User: A tryptophan sits in a loop at this site on an S24 family peptidase from Thermaceae. What makes a minibinder suit the surface around it?

Target: MARYRIPVVDAGAGPPMWSEEAEYIVLHIPELRGKSERELFAVRVHGDSMEPTLKERDVVVFWTQGAVEPGRIVAVHVHWDGVVIKRLQRHGDTWYLYSDNPEHPPVPLHEADKVLGVAVNLVRKI

Starting binder: VLLRIYRKLRNSKNFKKNKEGQKELFEYFVKQFFQQLKSGSISFEEYFKEYEEMKKEYREFLKEQ

Here is the predicted structure of the unmutated complex.
């Protein structure tokens, strides 16, 4: 049985205050079998930058050991800031962070930003 | 271990009053924690715990300048 207790942080452009208090979710997801609990984390979506793909309050599960490939949804630790959710693309030798909502323009991935993991599951409450 | 080394270096003669060096030192150690995360040596939670503590100490340095 694939039962996981993983940390959750809030995504966004706001202050990283949510990182000061640990929050966890418990997941029973067979598709995560073979992945270590210590290699998983979750990010709660804030705002509309990844619409229509991701919606406000979605909880996205990320795997730290996943291959970083163009087109993947990734969790990025922004320099001096918190964690954001973007779609990774490559143009030539440069990586870009895309928002699936076109009202939010893409930006290049800065050297100081860290791609922490790739999305492997979505938890959405109807 | 890495946080202890960061603390020793940031208080050393070469870095103590070197604002640009302190920024570079902070960024270097963030990269080291990140590489530990990607190698599986530390968890996401441990990565952020170390990062936030180091950031707090760096911000305190800036206030003293």
């Amino acid at each position: 049985m694939a039962r996981y207790r993983i940390p959750v942080v809030d995504a966004g452009a706001g202050p990283p205050m949510w990182s000061e208090e640990a929050e966890y979710i418990v997941l029973h997801i067979p598709e995560l079998r073979g992945k270590s609990e210590r290699e998983l984390f979750a990010v709660r979506v804030h705002g509309d930058s990844m619409e229509p793909t991701l919606k406000e309050r979605d909880v996205v599960v990320f795997w730290t050991q996943g291959a970083v490939e163009p087109g993947r949804i990734v969790a990025v630790h922004v320099h001096w800031d918190g964690v954001v959710i973007k779609r990774l693309q490559r143009h030539g030798d440069t990586w870009y962070l895309y928002s699936d909502n076109p009202e939010h323009p893409p930006v290049p991935l800065h050297e100081a930003d860290k791609v922490l993991g790739v999305a492997v599951n979505l938890v959405r409450k109807i | 271990v890495l946080l202890r080394i960061y603390r020793k270096l940031r208080n050393s003669k070469n870095f103590k009053k070197n604002k640009e060096g302190q920024k570079e030192l902070f960024e270097y150690f963030v990269k080291q924690f990140f590489q530990q995360l990607k190698s599986g040596s530390i968890s996401f939670e441990e990565y952020f715990k170390e990062y936030e503590e180091m950031k707090k100490e760096y911000r305190e340095f800036l206030k003293e300048q």

Expert: The structures here are models, so every effect on binding is a prediction. That tryptophan is the target's Trp80. Each step makes substitutions in the template, the best binder so far.

User: In the binder, Ile42 grazes target Arg38, Tyr47 hydrogen-bonds to target His77 and touches Leu116, and Tyr58 rests on target Trp80. Does I42D/Y47W/Y58F at least match the template?

Expert: No, it is predicted to fall far short. No reliable pose emerges. Tryptophan may fit poorly at 47, but the substitutions aren't separated.

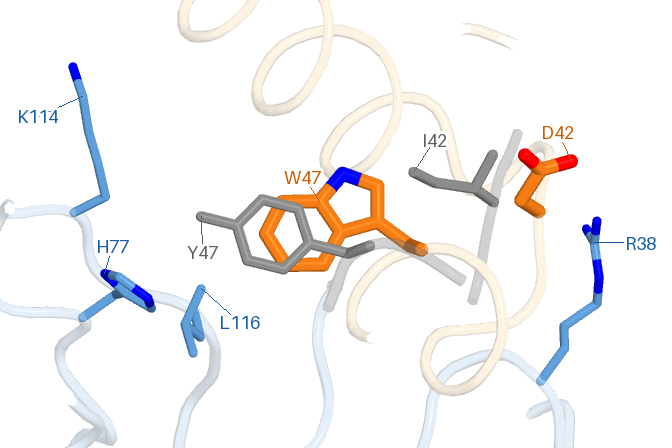
Y47W and I42D near target Arg38, His77 and Leu116, with old side chains gray, new ones orange and target residues blue. These views use one predicted model apiece and draw its polar contacts as dashes; the description keeps to bonds found in a majority of the models.

User: Binder Lys38 hydrogen-bonds to target Thr64 and Gln65, and binder Glu45 to target Tyr24. Should I prioritize K38S/E45L?

Expert: No, predicted binding falls sharply. Leu45 lies against target Pro7 and Tyr24, and Ser38 keeps only the Gln65 bond. The lost hydrogen bonds may be the cost.

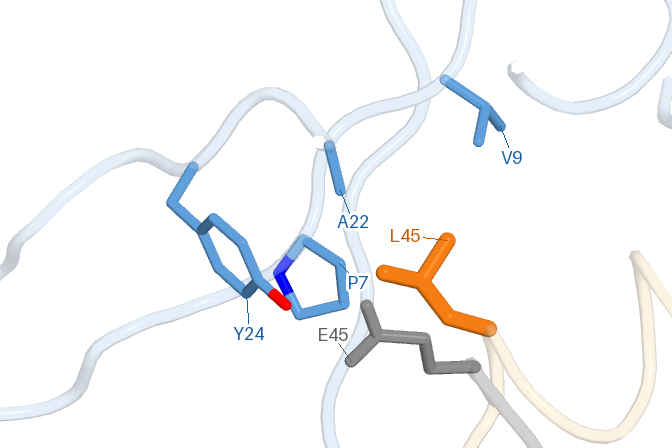
E45L beside target Pro7, Val9 and Tyr24.

User: K38G/G40E changes that lysine and loop Gly40, whose backbone bonds to target Arg38. Better, worse or tie?

Expert: Far worse, as modelled. The placement becomes uncertain. Glycine may loosen helix 2, while glutamate may strain the loop.

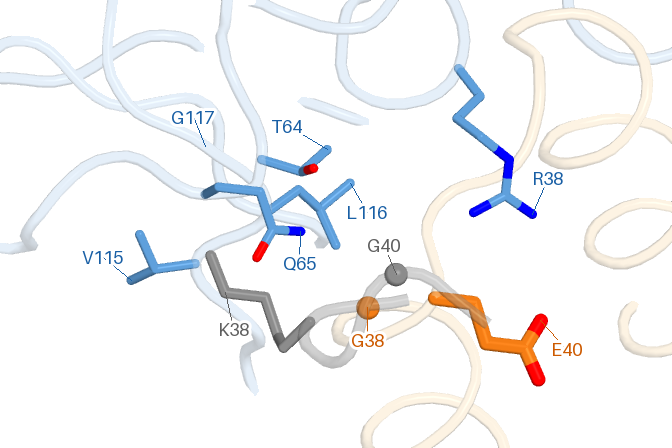
K38G and G40E overlaid on the earlier pose, near target Arg38, Thr64 and Gln65.

User: Binder Ser43 leans on target Arg38, and Glu53 has no steady partner. Does binding rise after S43T/E53K?

Expert: Yes, it is predicted to rise, making this the template. Thr43 keeps the contact, Lys53 has none, and Gly40 loses its bond. The contacts don't explain the gain.

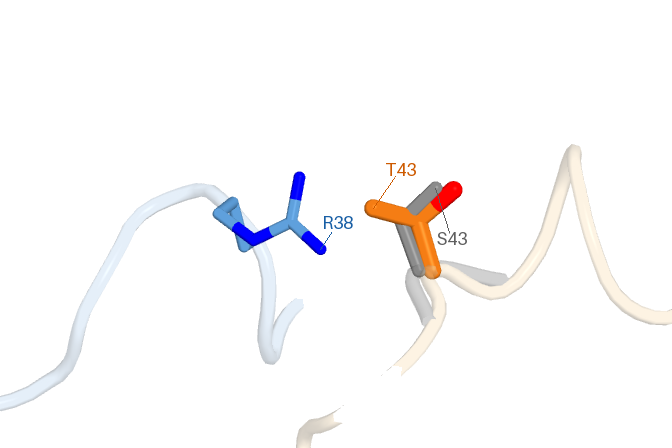
S43T next to target Arg38.

User: In helix 3, Tyr51 touches target His77 and bonds to Trp80's backbone, Glu52 meets target Pro15, and Tyr58 meets Trp80. Verdict on Y51L/E52D/Y58A?

Expert: Strongly detrimental in the prediction. The binder shifts, putting Leu51 against target Val107 and Pro108. The tyrosines may have held the original pose.

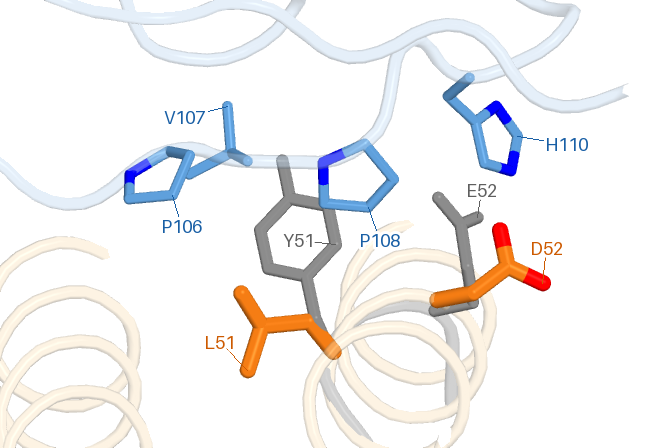
Y51L and E52D near target Val107 and Pro108, with the old binder overlaid on the new pose.

User: Binder Phe34 covers target Lys114, Val115 and Leu116; Phe44 covers Pro7, Val9, Phe41 and Leu116; and Phe48 covers Trp18, His77, Val83 and Leu116. Does F34H/F44A/F48L clear the bar?

Expert: Yes, it is predicted to surpass the template, and replaces it. His34 bonds to target Val115's backbone, Ala44 touches Phe41, and Leu48 keeps the old partners, adding Pro16. Binder Tyr51 gains a bond to target His79. Smaller side chains may seat the helices better, though none earns credit alone.

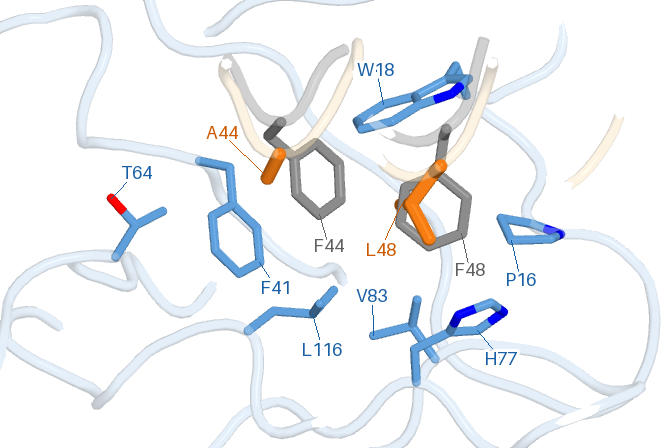
F48L and F44A among target Phe41, His77, Val83 and Leu116.

User: Binder Val1 has no steady contact, Glu45 now touches target Trp18, and Arg59 brushes Trp80. Is V1S/E45M/R59E worth prioritizing?

Expert: Yes, predicted binding rises, and it becomes the template. Met45 settles on target Pro7 and Val9, which plausibly suit a nonpolar chain. Ser1 and Glu59 make no steady contact, but binder Gly40 and Lys55 gain hydrogen bonds.

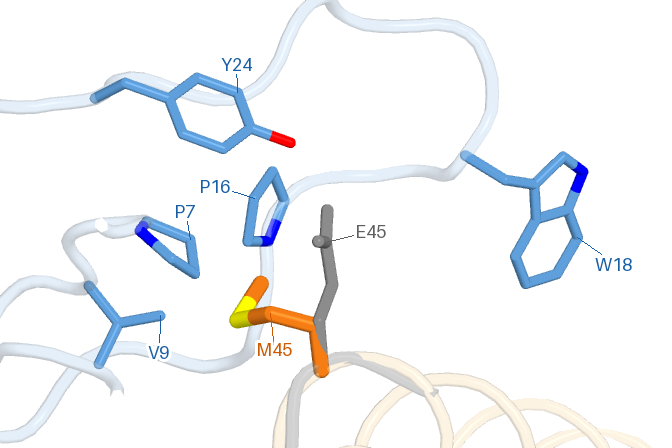
E45M near target Pro7, Val9 and Trp18.

User: Binder Tyr51 touches target His77 and bonds to His79 and Trp80, while Glu52 meets Pro15. How would you tag Y51M/E52N?

Expert: Worse, by prediction. Met51 retains only His77, and Asn52 hardly reaches Pro15. Binder Phe26 and Glu27 also leave His79, suggesting the tyrosine organizes this patch.

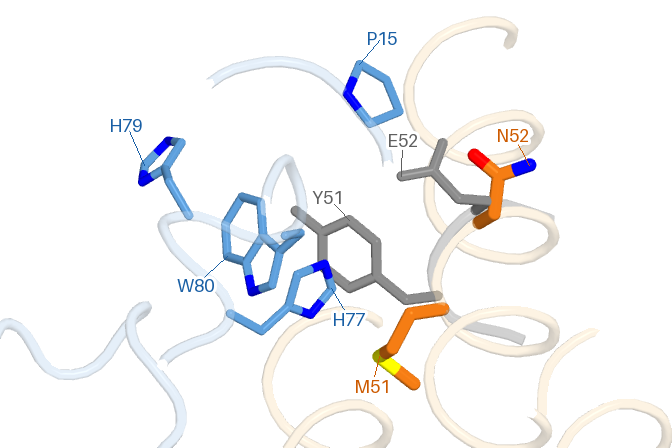
Y51M and E52N by target Pro15, His77, His79 and Trp80.

User: Binder Phe26 lies on target His79 and Trp80, and Lys53 has no steady partner. Does F26L/K53E raise binding?

Expert: No, it is expected to stay about flat, so the template stands. Leu26 keeps Trp80, perhaps all that is needed. Reverting 53 hints that Lys53 mattered little earlier.

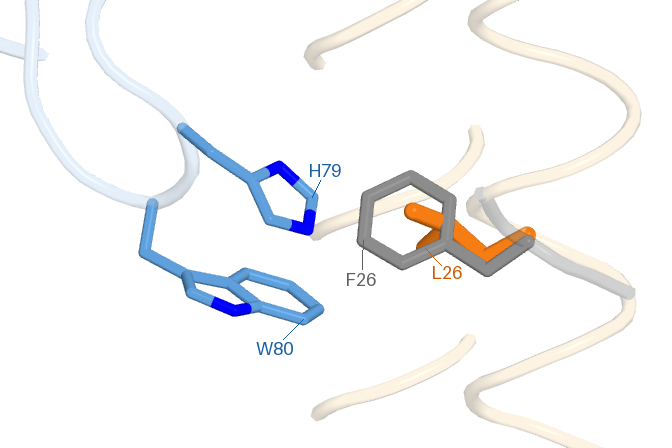
F26L beside target His79 and Trp80.

User: Binder Met45 touches target Pro7 and Val9, while Ser1 and Glu64 lack steady contacts. Verdict on S1D/M45L/E64S?

Expert: Neutral as modelled, and not kept. Leu45 touches target Pro7 and Trp18. Either nonpolar chain seems to serve, which casts suspicion on K38S in the earlier K38S/E45L loss, though that template differed.

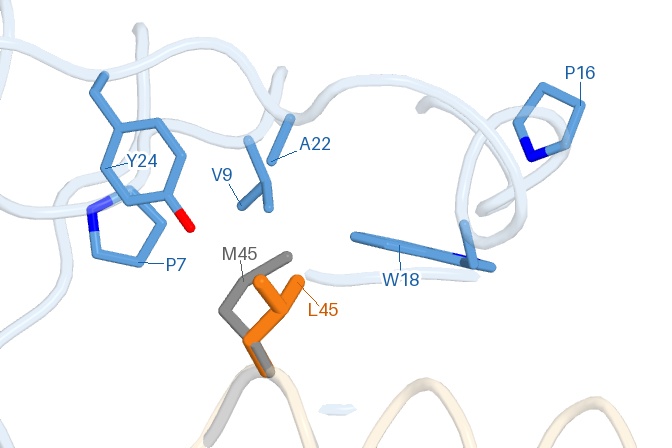
M45L near target Pro7, Val9 and Trp18.

User: Binder Val30 touches target Lys114, Thr43 touches Arg38, and Lys55 rests on Trp80 and bonds to its backbone. Does V30I/T43Y/K55M measure up?

Expert: No, it is predicted to fall well short. The model finds no dependable pose. Tyrosine may crowd the loop, and methionine cannot donate lysine's hydrogen bond.

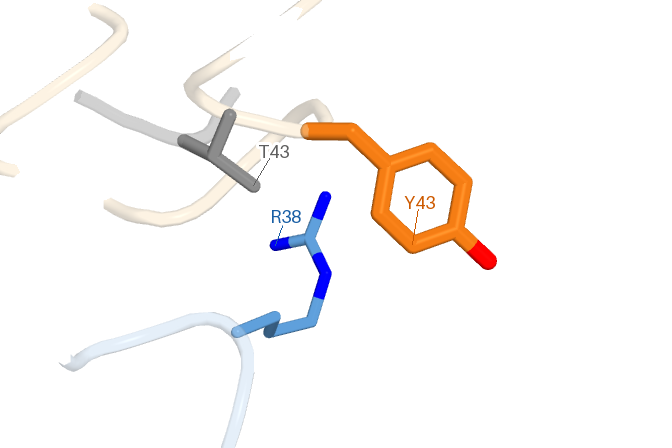
T43Y overlaid on the earlier pose, beside target Arg38.

User: Binder Leu48 contacts target Pro15, His77, Val83 and Leu116, and Tyr51 bonds to His79 and Trp80. Should L48F/Y51F be a priority?

Expert: No, predicted binding falls. Phe48 fills much the same site, and Phe51 touches His77 and Trp80 without the hydrogen bonds. The missing hydroxyl is a likely cause, though it isn't isolated.

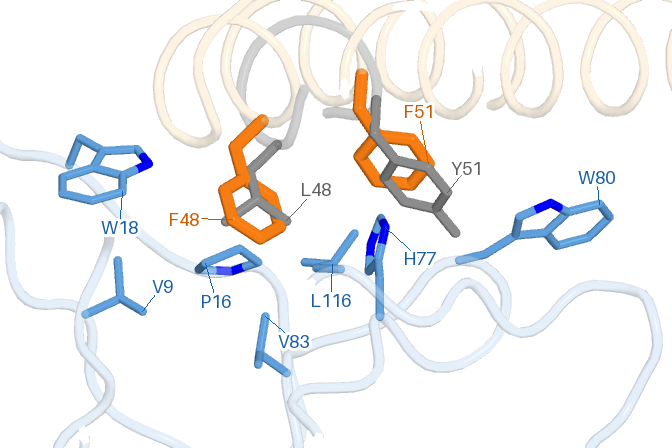
L48F and Y51F among target His77, Trp80, Val83 and Leu116.

User: Binder Lys31 skims target Lys114, and Lys49 lies on target Trp18. Which tag fits K31E/K49M?

Expert: A predicted tie, leaving the template unchanged. Glu31 forms a salt bridge with Lys114, while Met49 only grazes Trp18. The effects may cancel, or both may be small.

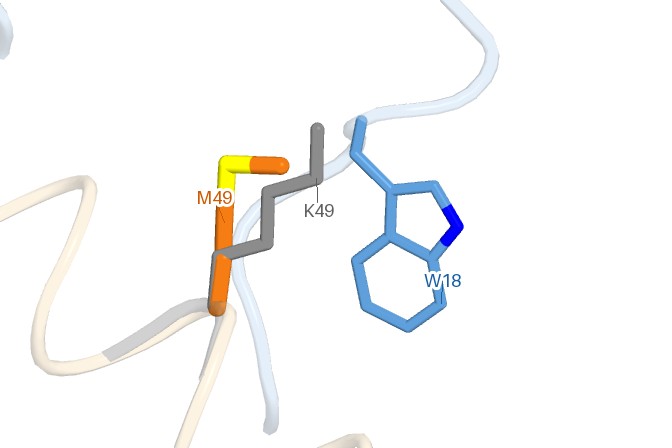
K49M next to target Trp18.

User: Binder His34 touches target Lys114 and bonds to Val115's backbone, and Lys55 bonds to Trp80's. Does binding go up with H34R/K55M?

Expert: No, it drops steeply in the prediction. Arg34 bonds instead to the backbone of target Glu111, Ala112 and Asp113, Met55 moves to His79, and binder Phe26 leaves His79 and Trp80. New bonds apparently don't compensate for disturbing that loop.

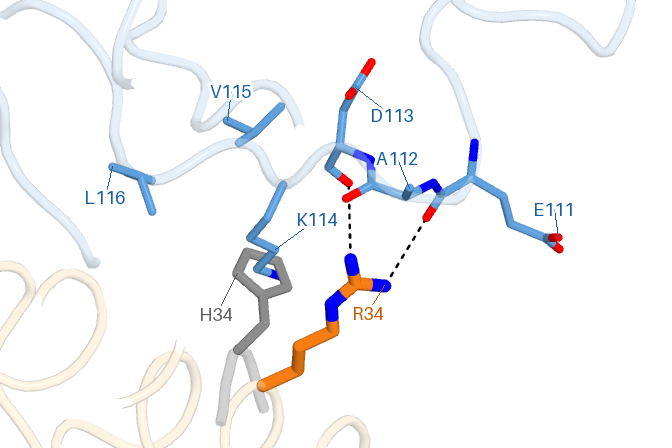
H34R along target Glu111 to Leu116.

User: Binder Leu37 sits against target Thr64 and Leu116, with a backbone bond to Gln65, while Tyr51 and Lys55 hold Trp80's backbone. Your verdict on L37Y/Y51W/K55Y?

Expert: Predicted to be very detrimental. No trustworthy pose results, possibly because the larger rings crowd the interface.

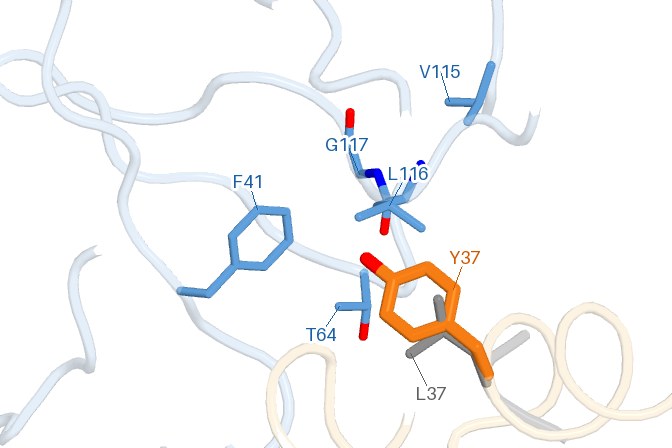
L37Y overlaid on the earlier pose, near target Thr64 and Leu116.

User: Binder Leu48 reaches target Val83 and Leu116, Tyr51 spans His77, His79 and Trp80, and Glu52 meets Pro15. Is L48F/Y51Q/E52R as good as the template?

Expert: No, it is modelled as far weaker. Phe48 stays in place, but Gln51 and Arg52 make only glancing contact. Polarity alone seems no replacement for the tyrosine ring.

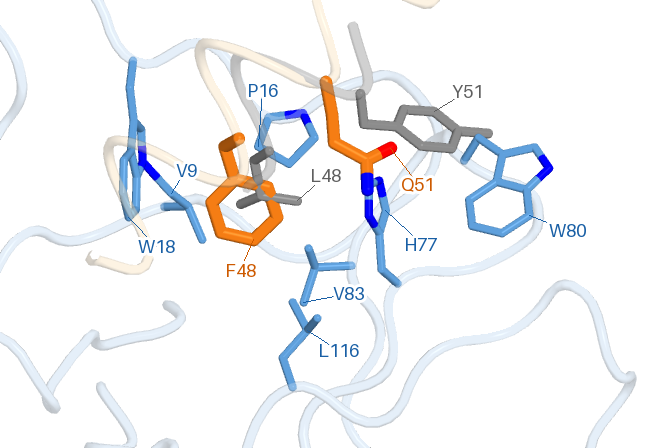
L48F and Y51Q near target His77, Trp80 and Val83.

User: Binder Ser41 brushes target Arg38, while Phe15 and Glu64 have no steady partners. Should I prioritize F15V/S41K/E64S?

Expert: No particular reason; predicted binding barely changes, and the template stays. Lys41 also just brushes Arg38, so these positions probably contribute little.

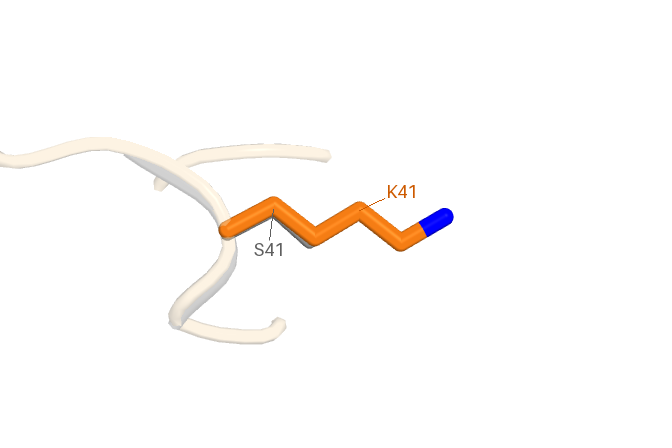
S41K, with no target residue close enough to draw.

User: S41G/Y47F/L48Q changes that serine, Tyr47 on target His77 and Leu116, and Leu48 on the patch around target Val83. Better, worse or tie?

Expert: Much worse, by prediction. The pose is no longer reliable. Putting a polar amide on that largely nonpolar patch is a plausible cause.

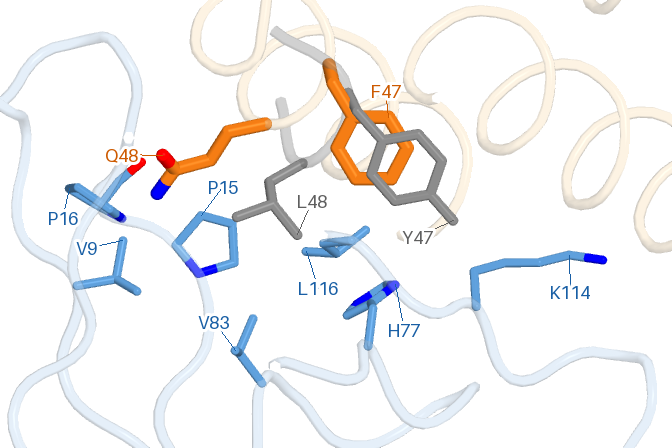
L48Q and Y47F overlaid on the earlier pose, near target His77, Val83 and Leu116.

User: Which design is best overall?

Expert: The one combining S43T/E53K, F34H/F44A/F48L and V1S/E45M/R59E. It is predicted to bind far better than the start, with a confidently modelled interface.

Final binder: SLLRIYRKLRNSKNFKKNKEGQKELFEYFVKQFHQQLKSGSITAMEYLKEYEKMKKEYEEFLKEQ

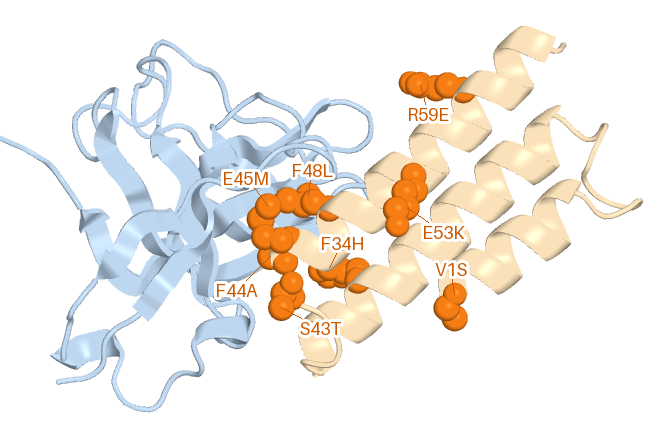
The final complex, with the target pale blue, the binder pale orange and side chains that differ from the start as orange spheres.

User: What does this target want from a binder?

Expert: The predictions favor moderately sized nonpolar side chains on its hydrophobic surface: binder Leu37 and Leu48 around target Leu116, Ala44 against Phe41, and methionine or leucine at 45 by Pro7. Binder Tyr47 adds a ring against target His77.

They also favor hydrogen bonds around that core, from binder His34 to the backbone of target Val115, Lys38 to that of Thr64, Lys55 to that of Trp80, and Tyr51 to His79 and Trp80. Binder Phe26 and Tyr58 pack against that tryptophan, and Gly40 and Thr43 meet target Arg38.

They disfavor replacing binder Tyr51, Lys38 or Lys55, large rings at 37 or 43, arginine at 34 and a polar residue at 48. These substitutions always came with others, so each individual preference remains an inference.